Biochemist: The target is a lipoprotein with this sequence: MKKIALLTVLLALSGCVQVDDYREVVKTPAPAGLAGYWQSQGPQSEMVSPEAIATLVVTPEGDTLDCRQWQRVIALPGKLTQRSDDWYNVTNKRDVYSVEREGDTLEYAGMTMKRVERPTQECADYLQKNPLETKLP

The starting design is a 64-residue minibinder: DELVEALRRFFLRNADNFEFYDRLEREEPEVFQRFLRALRNGPFSPKERLRVEWFLLYFPPDDQ

In silico complex, binder last:
Amino acid sequence: MKKIALLTVLLALSGCVQVDDYREVVKTPAPAGLAGYWQSQGPQSEMVSPEAIATLVVTPEGDTLDCRQWQRVIALPGKLTQRSDDWYNVTNKRDVYSVEREGDTLEYAGMTMKRVERPTQECADYLQKNPLETKLP
Amino acid sequence: DELVEALRRFFLRNADNFEFYDRLEREEPEVFQRFLRALRNGPFSPKERLRVEWFLLYFPPDDQ
């Protein structure tokens, strides 16, 4: 028990952002150049399937969609939020990912992404058929 | 620990077999949930962790 509490404190000191209640996340309009579609470019490590594609959708108002496809599509709506000078996407499952723009690329969830004109057809279809999974709550 | 390493090796060699995991979830749900929690807490390297995190999006532990 005390070792677990110590580990918890150490993790908190590392600066991890935590979200207790998704409904209370302050949605922030996207900064210039962030809105649009972003997509992972090829395998992001030797351990990730080359068929795995991640797409991040960002609206100007700060609504997001984190869409992953690897044999199946999972799409998680979220909110863009700013804490200090750092930007984050918080999904409706309370996952928190830093969002870092680097010129024409985006570092997101351990992946390097580039802007694309459209999401994958699979992600677009999923989003259209599952509107309740887009940020409305 | 020998059991933790065996689990890690098993996962890294079998992570793409979603049909097997669907079957395990259906037929042995308690075993599967223990497996998922062990993956979440396992000692994976950073690039192995990315693969684990992709997997756990599709098969989330039920204790959260």
């Amino acid at each position: 028990m005390k070792k677990i509490a110590l580990l918890t404190v150490l993790l908190a000191l590392s600066g991890c952002v935590q979200v207790d209640d998704y409904r209370e996340v302050v949605k922030t309009p996207a900064p210039a150049g962030l809105a649009g579609y972003w997509q992972s470019q090829g395998p992001q490590s030797e351990m990730v399937s080359p068929e795995a594609i991640a797409t991040l959708v960002v609206t100007p108002e700060g609504d997001t969609l984190d869409c992953r496809q690897w044999q199946r599509v999972i799409a998680l709506p979220g909110k863009l939020t700013q804490r200090s000078d750092d930007w984050y996407n918080v999904t409706n499952k309370r996952d928190v990912y830093s969002v870092e723009r680097e010129g024409d690329t985006l570092e997101y969830a351990g992946m390097t992404m580039k802007r694309v004109e459209r999401p994958t057809q699979e992600c677009a279809d999923y989003l259209q058929k599952n509107p309740l999974e887009t940020k409305l709550p | 620990d020998e059991l933790v390493e065996a689990l890690r090796r098993f996962f890294l060699r079998n992570a793409d077999n979603f049909e097997f995991y669907d079957r395990l979830e259906r037929e042995e749900p308690e075993v599967f949930q223990r497996f998922l929690r062990a993956l979440r807490n396992g000692p994976f390297s950073p690039k192995e962790r990315l693969r684990v995190e992709w997997f756990l999006l599709y098969f989330p532990p039920d204790d959260q």

How does it sit on the target?

Structural biologist: Every structure and outcome here is a computed prediction, untested by experiment. The binder lays its fourth helix across the target's strands and loops. Its W54 nestles among target A52, I53, A54, R68, W70 and M111, while the helix's earlier turns meet the target loop from S45 to V48. Binder D16, F18, D22 and Y58 gather around another target loop, W70 to R72.

Biochemist: Would replacing that baseline with the F18->Y, L57->D variant improve our hit?

Structural biologist: No, it's a predicted setback. Binder F18 lies against target W70, Q71 and R72, and binder L57 against target R68. Aspartate might seem a natural partner for arginine, but the variant has no reliable pose, so I can't say which swap hurts. Neither is kept.

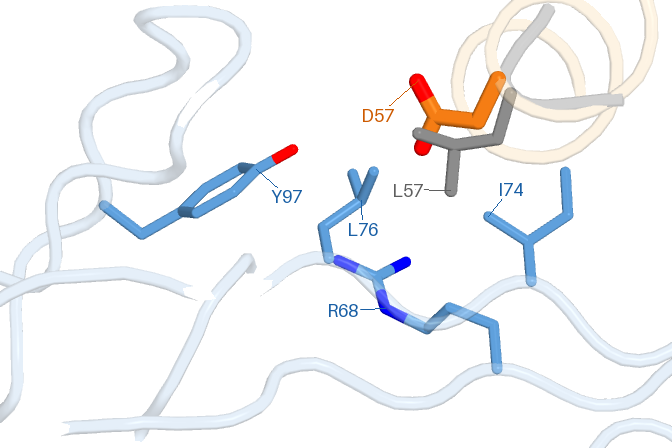
L57->D, laid onto the earlier pose near target R68, I74, L76 and Y97, with the old side chain gray, the new one orange and target residues blue. Throughout, dashed lines are the polar contacts of just the one model drawn; the description keeps to bonds found in a majority of the models.

Biochemist: Do K47->D and L57->F do anything to binding at all?

Structural biologist: Yes, they strengthen it in the prediction, and both enter the baseline. Binder position 47 gives up a salt bridge with target E46 but stays against S45 and M47. At binder position 57, leucine reaches only target R68, whereas phenylalanine also covers D66, I74 and L76. Binder W54 picks up target V48 too. The ring's wider coverage of the strands is a plausible cause, though this trial doesn't separate the swaps.

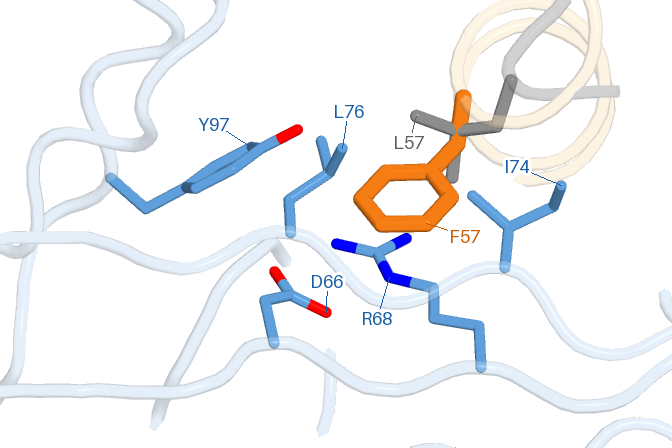
L57->F beside target D66, R68, I74, L76 and Y97.

Biochemist: Suppose D22->E and L50->F come in. What happens to binding?

Structural biologist: Predicted binding decreases, so the baseline stays. Binder D22, on the second helix, forms a salt bridge with target R72, and binder L50 fits against target Q44, V48 and G110. Both replacements are larger and might disturb those fits, but the variant can't be placed with confidence.

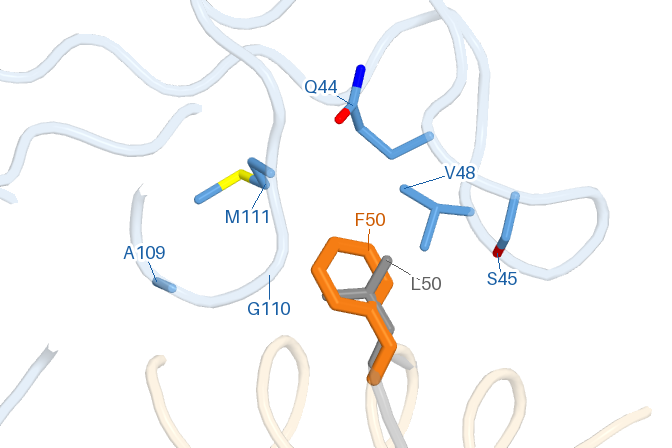
L50->F near target Q44, V48 and G110.

Biochemist: What impact do L50->A and F57->Y have on binding strength?

Structural biologist: Modelled strength decreases, and both are dropped. Binder Y57 keeps the ring's packing and adds hydrogen bonds to target D66, but binder A50 only grazes target Q44, S45 and V48. Binder W54 gains a hydrogen bond to target Q44 and loses its contact with M111. Lost packing may outweigh the new hydrogen bonds.

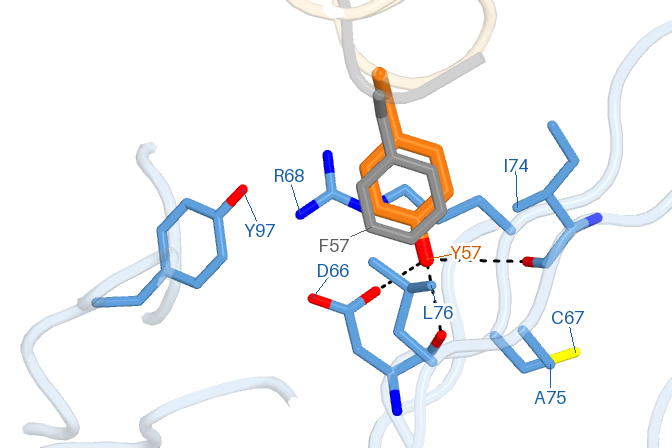
F57->Y beside target D66, R68, I74 and L76.

Biochemist: What's the verdict on L50->F with F59->Y?

Structural biologist: Unfavourable, with weaker predicted binding, so neither stays. In the baseline, F59 sits in the loop after the fourth helix and just brushes target R72. The variant gives no trustworthy pose. The recurrence of L50->F suggests that a rigid ring fits poorly beside target Q44 and G110, but each time it comes with another swap.

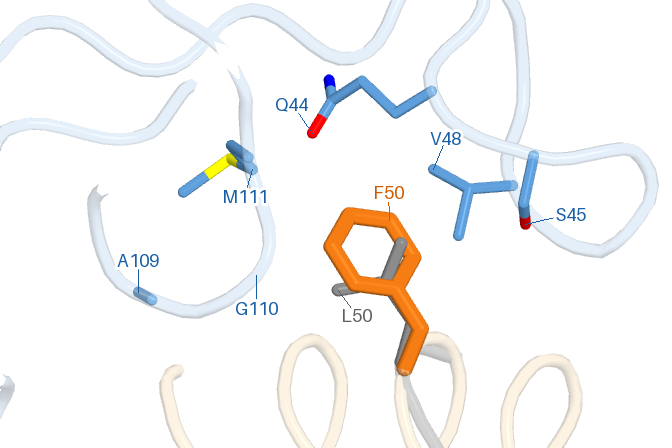
L50->F with target Q44, S45, V48 and G110.

Biochemist: Would the R49->Q variant be an improvement on the baseline?

Structural biologist: No, it's predicted to be a lateral change, and R49 stays. Although this position is on the binder's fourth helix, neither side chain holds a lasting contact with the target, which probably explains the indifference. Binder D16 gains contact with target W70, to no evident benefit.

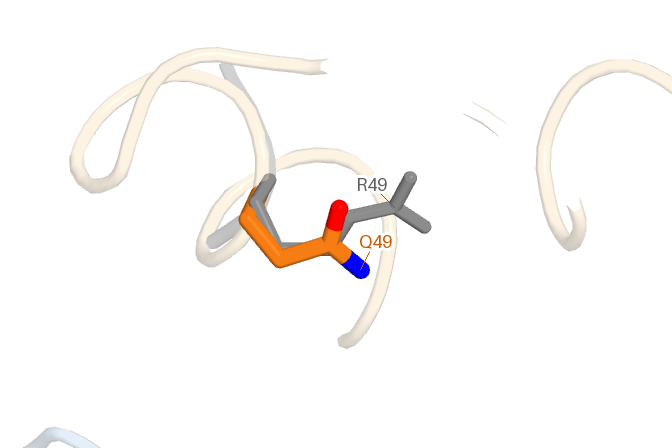
R49->Q, with no target residue close enough to draw.

Biochemist: Do Y58->E and Q64->H affect binding?

Structural biologist: Yes, they're expected to weaken it, and the baseline stands. Binder Y58 rests against target R68, W70, R72 and I74 and hydrogen-bonds to the backbone there. The binder's terminal Q64 hydrogen-bonds to target R94 and D95. Trading an enclosed ring for a charge could be costly, but the variant's placement is uncertain and either swap could contribute.

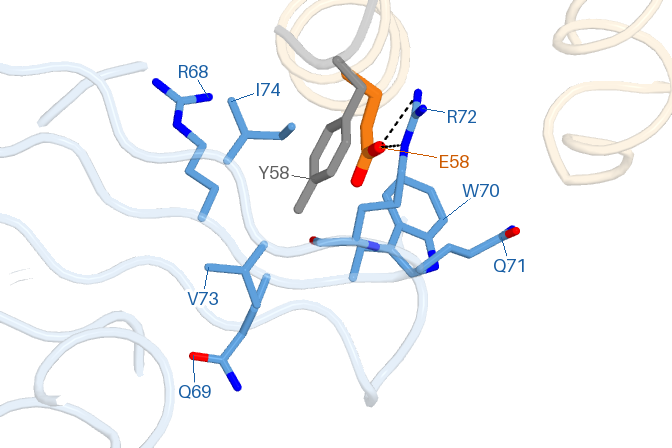
Y58->E among target R68, W70, R72 and I74.

Biochemist: If L50->Q and F57->Q are introduced, what happens?

Structural biologist: Predicted binding falls sharply, and both are discarded. The swaps replace two hydrophobic binder residues, one against target Q44, V48 and G110, the other against D66, R68, I74 and L76. Flexible, polar glutamine presumably covers those surfaces poorly, though there is no dependable pose to inspect.

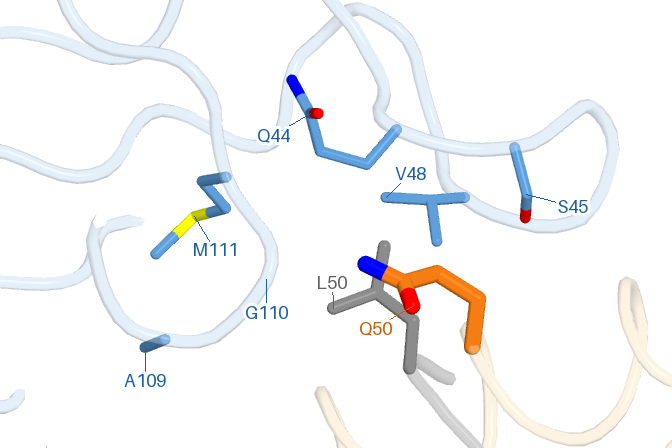
L50->Q near target Q44, V48 and G110.

Biochemist: How does Y58->F alone affect binding strength?

Structural biologist: Computed strength increases, and F58 joins the baseline. Removing the hydroxyl sacrifices hydrogen bonds to the backbone of target R68, Q69, W70 and R72, yet the ring still lies against all of them and I74. A buried hydroxyl has to shed its water, and I infer that those bonds don't repay the cost.

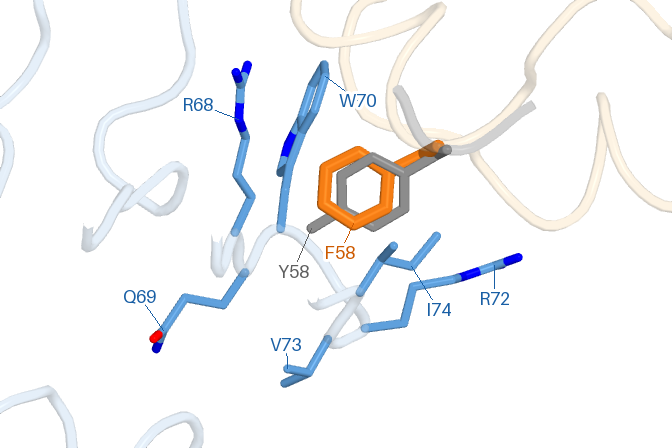
Y58->F among target R68, Q69, W70, R72 and I74.

Biochemist: And the verdict on R51->A?

Structural biologist: Favourable: predicted binding improves, and the swap is carried forward. Binder R51 leans on target M47 and hydrogen-bonds to its backbone, while alanine keeps only the packing. Binder F11, on the first helix, now reaches target M47, although binder L50 loses target V48. The smaller side chain may let the methionine settle closer into the binder.

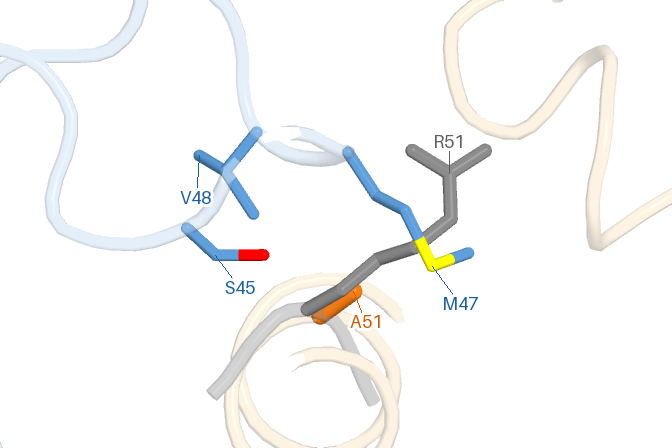
R51->A beside target S45, M47 and V48.

Biochemist: Would trading the baseline for the L50->R, F59->Y variant improve our hit?

Structural biologist: Yes, it's a predicted improvement, and both are kept. Binder R50 retains leucine's contact with target Q44 and adds a hydrogen bond to the backbone of G110. Binder Y59 hydrogen-bonds to target R72, which phenylalanine hardly reaches, and binder F55 gains contact with target W70. Both new side chains seem to find polar partners, so I can't apportion the credit.

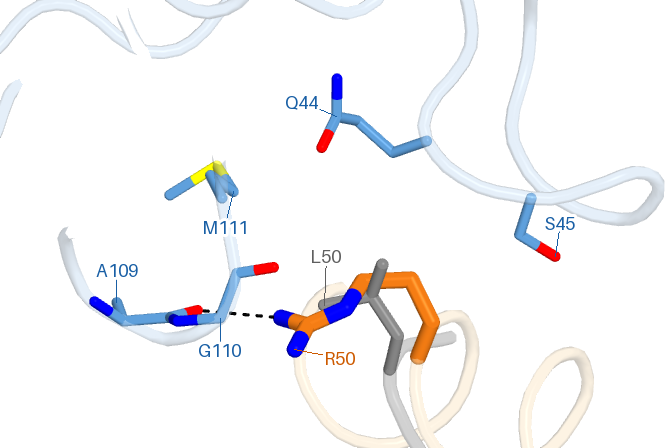
L50->R near target Q44, A109 and G110.

Biochemist: Do F18->W and Q64->W make any difference?

Structural biologist: Yes, they greatly weaken modelled binding, and neither is adopted. Binder W18 meets target W70, Q71 and R72, just as phenylalanine does. Binder position 64 loses its backbone hydrogen bond to target R94 and merely skims K93 to D95, while binder F55 comes off target W70. The added bulk may unsettle the fit, but at which site is unclear.

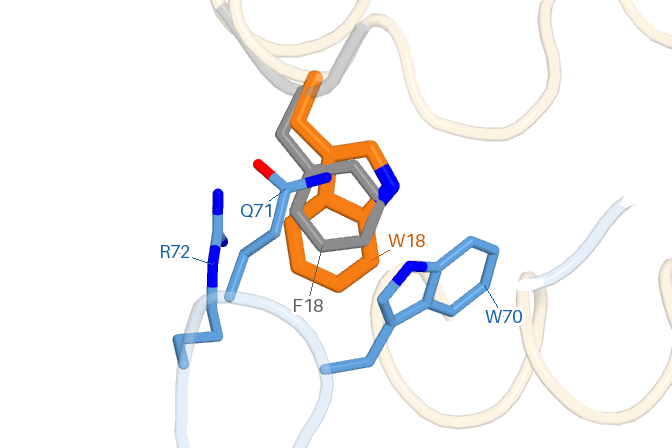
F18->W against target W70, Q71 and R72.

Biochemist: Say R13->E and A15->S go in. What happens to binding?

Structural biologist: It's predicted to decrease, leaving the baseline as it is. Binder position 13 makes no steady target contact either way. Binder A15, in a loop, touches target M47 and W70. Serine keeps W70 but trades the packing on M47 for a hydrogen bond to its backbone, and binder F55 loses target W70. A hydroxyl may suit this hydrophobic spot poorly, though the charge reversal could also matter.

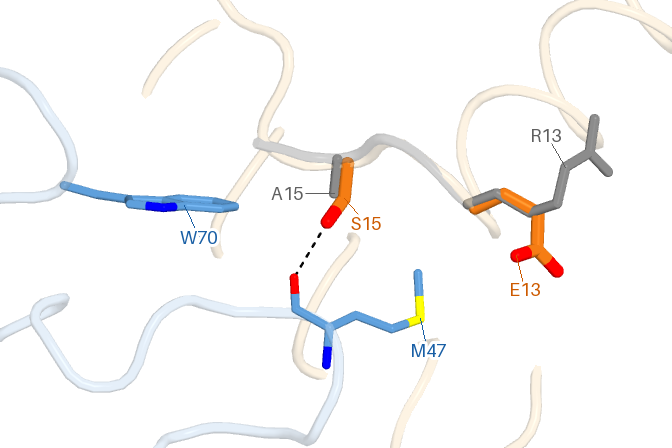
A15->S and R13->E, shown with target M47 and W70.

Biochemist: What's the impact of F57->L on binding strength?

Structural biologist: Predicted strength decreases, so F57 stays. Leucine holds on to target R68 but no longer reaches D66, I74 or L76. Farther off, binder A15 loses target M47, and binder D47 loses its hydrogen bonds to target S45. This lone reversal supports the idea that the ring's reach across the strands helps seat the binder.

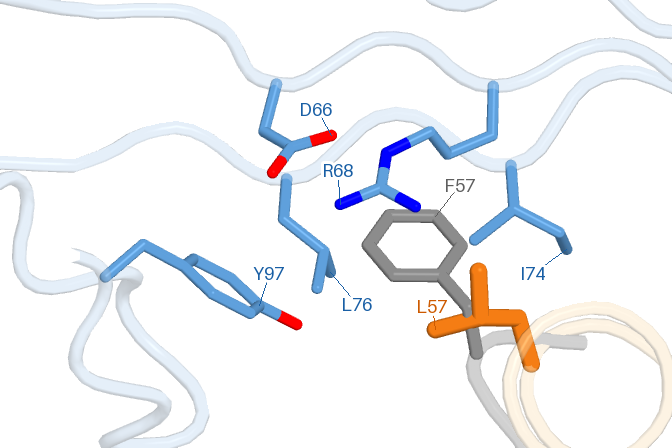
F57->L beside target D66, R68, I74 and L76.

Biochemist: What's the verdict on F58->G?

Structural biologist: Very unfavourable, with much weaker predicted binding, and it isn't kept. The ring's packing against target R68, Q69, W70, R72 and I74 dwindles to a faint touch on the last two. Binder P60 gains target K93, but binder F11 and A15 both lose target M47. Glycine probably leaves a cavity, and its flexibility may also loosen the helix.

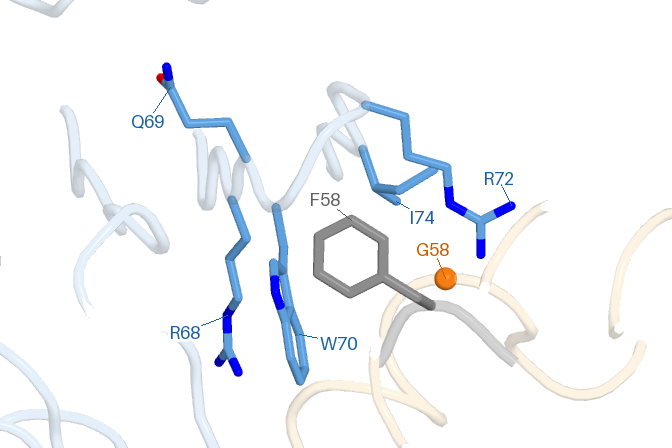
F58->G among target R68, Q69, W70, R72 and I74.

Biochemist: Would A15->S with E28->H improve on the baseline?

Structural biologist: No, the prediction is a setback, and both are left out. Binder position 28, in a loop, has no stable target contact before or after. Binder S15 again hydrogen-bonds to the backbone of target M47, this time losing alanine's packing on both M47 and W70. Binder F55 loses target W70 as well. A similar result with a different companion swap points toward serine, without isolating it.

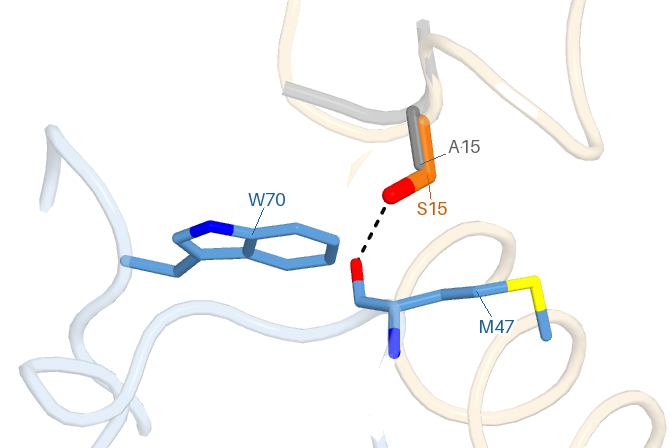
A15->S beside target M47 and W70.

Biochemist: Does F58->D do anything to binding?

Structural biologist: Yes, it's predicted to weaken it severely, so F58 remains. Aspartate forms a salt bridge with target R72 and touches I74, but abandons R68, Q69 and W70. Binder A15, D47 and F55 also lose contacts with target M47, S45 and W70, respectively. A charge pair apparently can't substitute for the ring that fills this site.

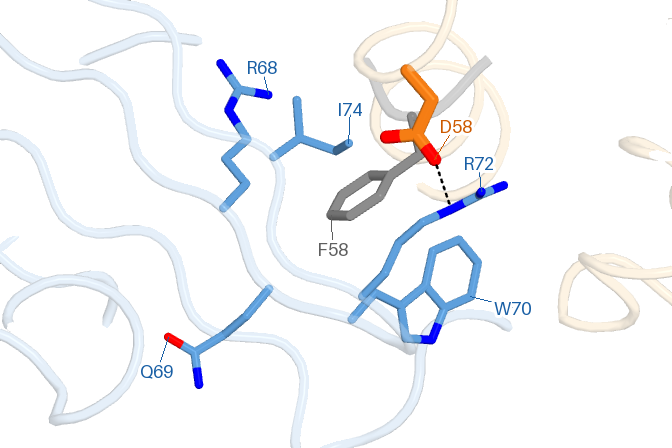
F58->D among target R68, Q69, W70, R72 and I74.

Biochemist: Which design comes out best overall?

Structural biologist: The one carrying K47->D, L50->R, R51->A, L57->F, Y58->F and F59->Y. It's predicted to bind far better than the start, with a confidently modelled interface.

Its sequence is: DELVEALRRFFLRNADNFEFYDRLEREEPEVFQRFLRALRNGPFSPDERRAVEWFLFFYPPDDQ

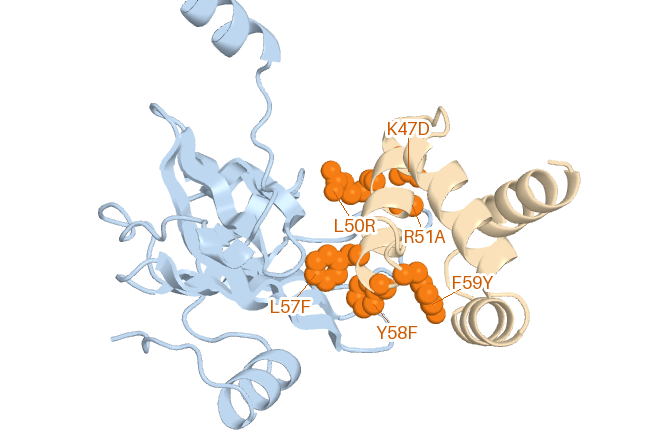
The final complex, with the target pale blue, the binder pale orange and side chains that differ from the start as orange spheres.

Biochemist: So what does this target want from a binder?

Structural biologist: The predictions favour an aromatic face on the fourth helix. Binder W54 sits at its centre, though no trial varies it. Phenylalanine beats leucine at 57, where it spans target D66, R68, I74 and L76, and beats tyrosine at 58, beside target W70 and R72. Binder F18 and D22 flank that same loop with packing and a salt bridge.

Around target M47, they favour small nonpolar side chains: alanine at binder position 51 and, less certainly, 15. Hydrogen bonds appear around this core, from binder D47 to target S45, binder R50 to target G110 and binder Y59 to target R72, although each of those residues arrives in a paired swap.

They argue most clearly against glycine or aspartate at binder position 58, and against the pairs of glutamines at 50 and 57 and tryptophans at 18 and 64. In these models, a new hydrogen bond or salt bridge is generally poor compensation for lost hydrophobic packing.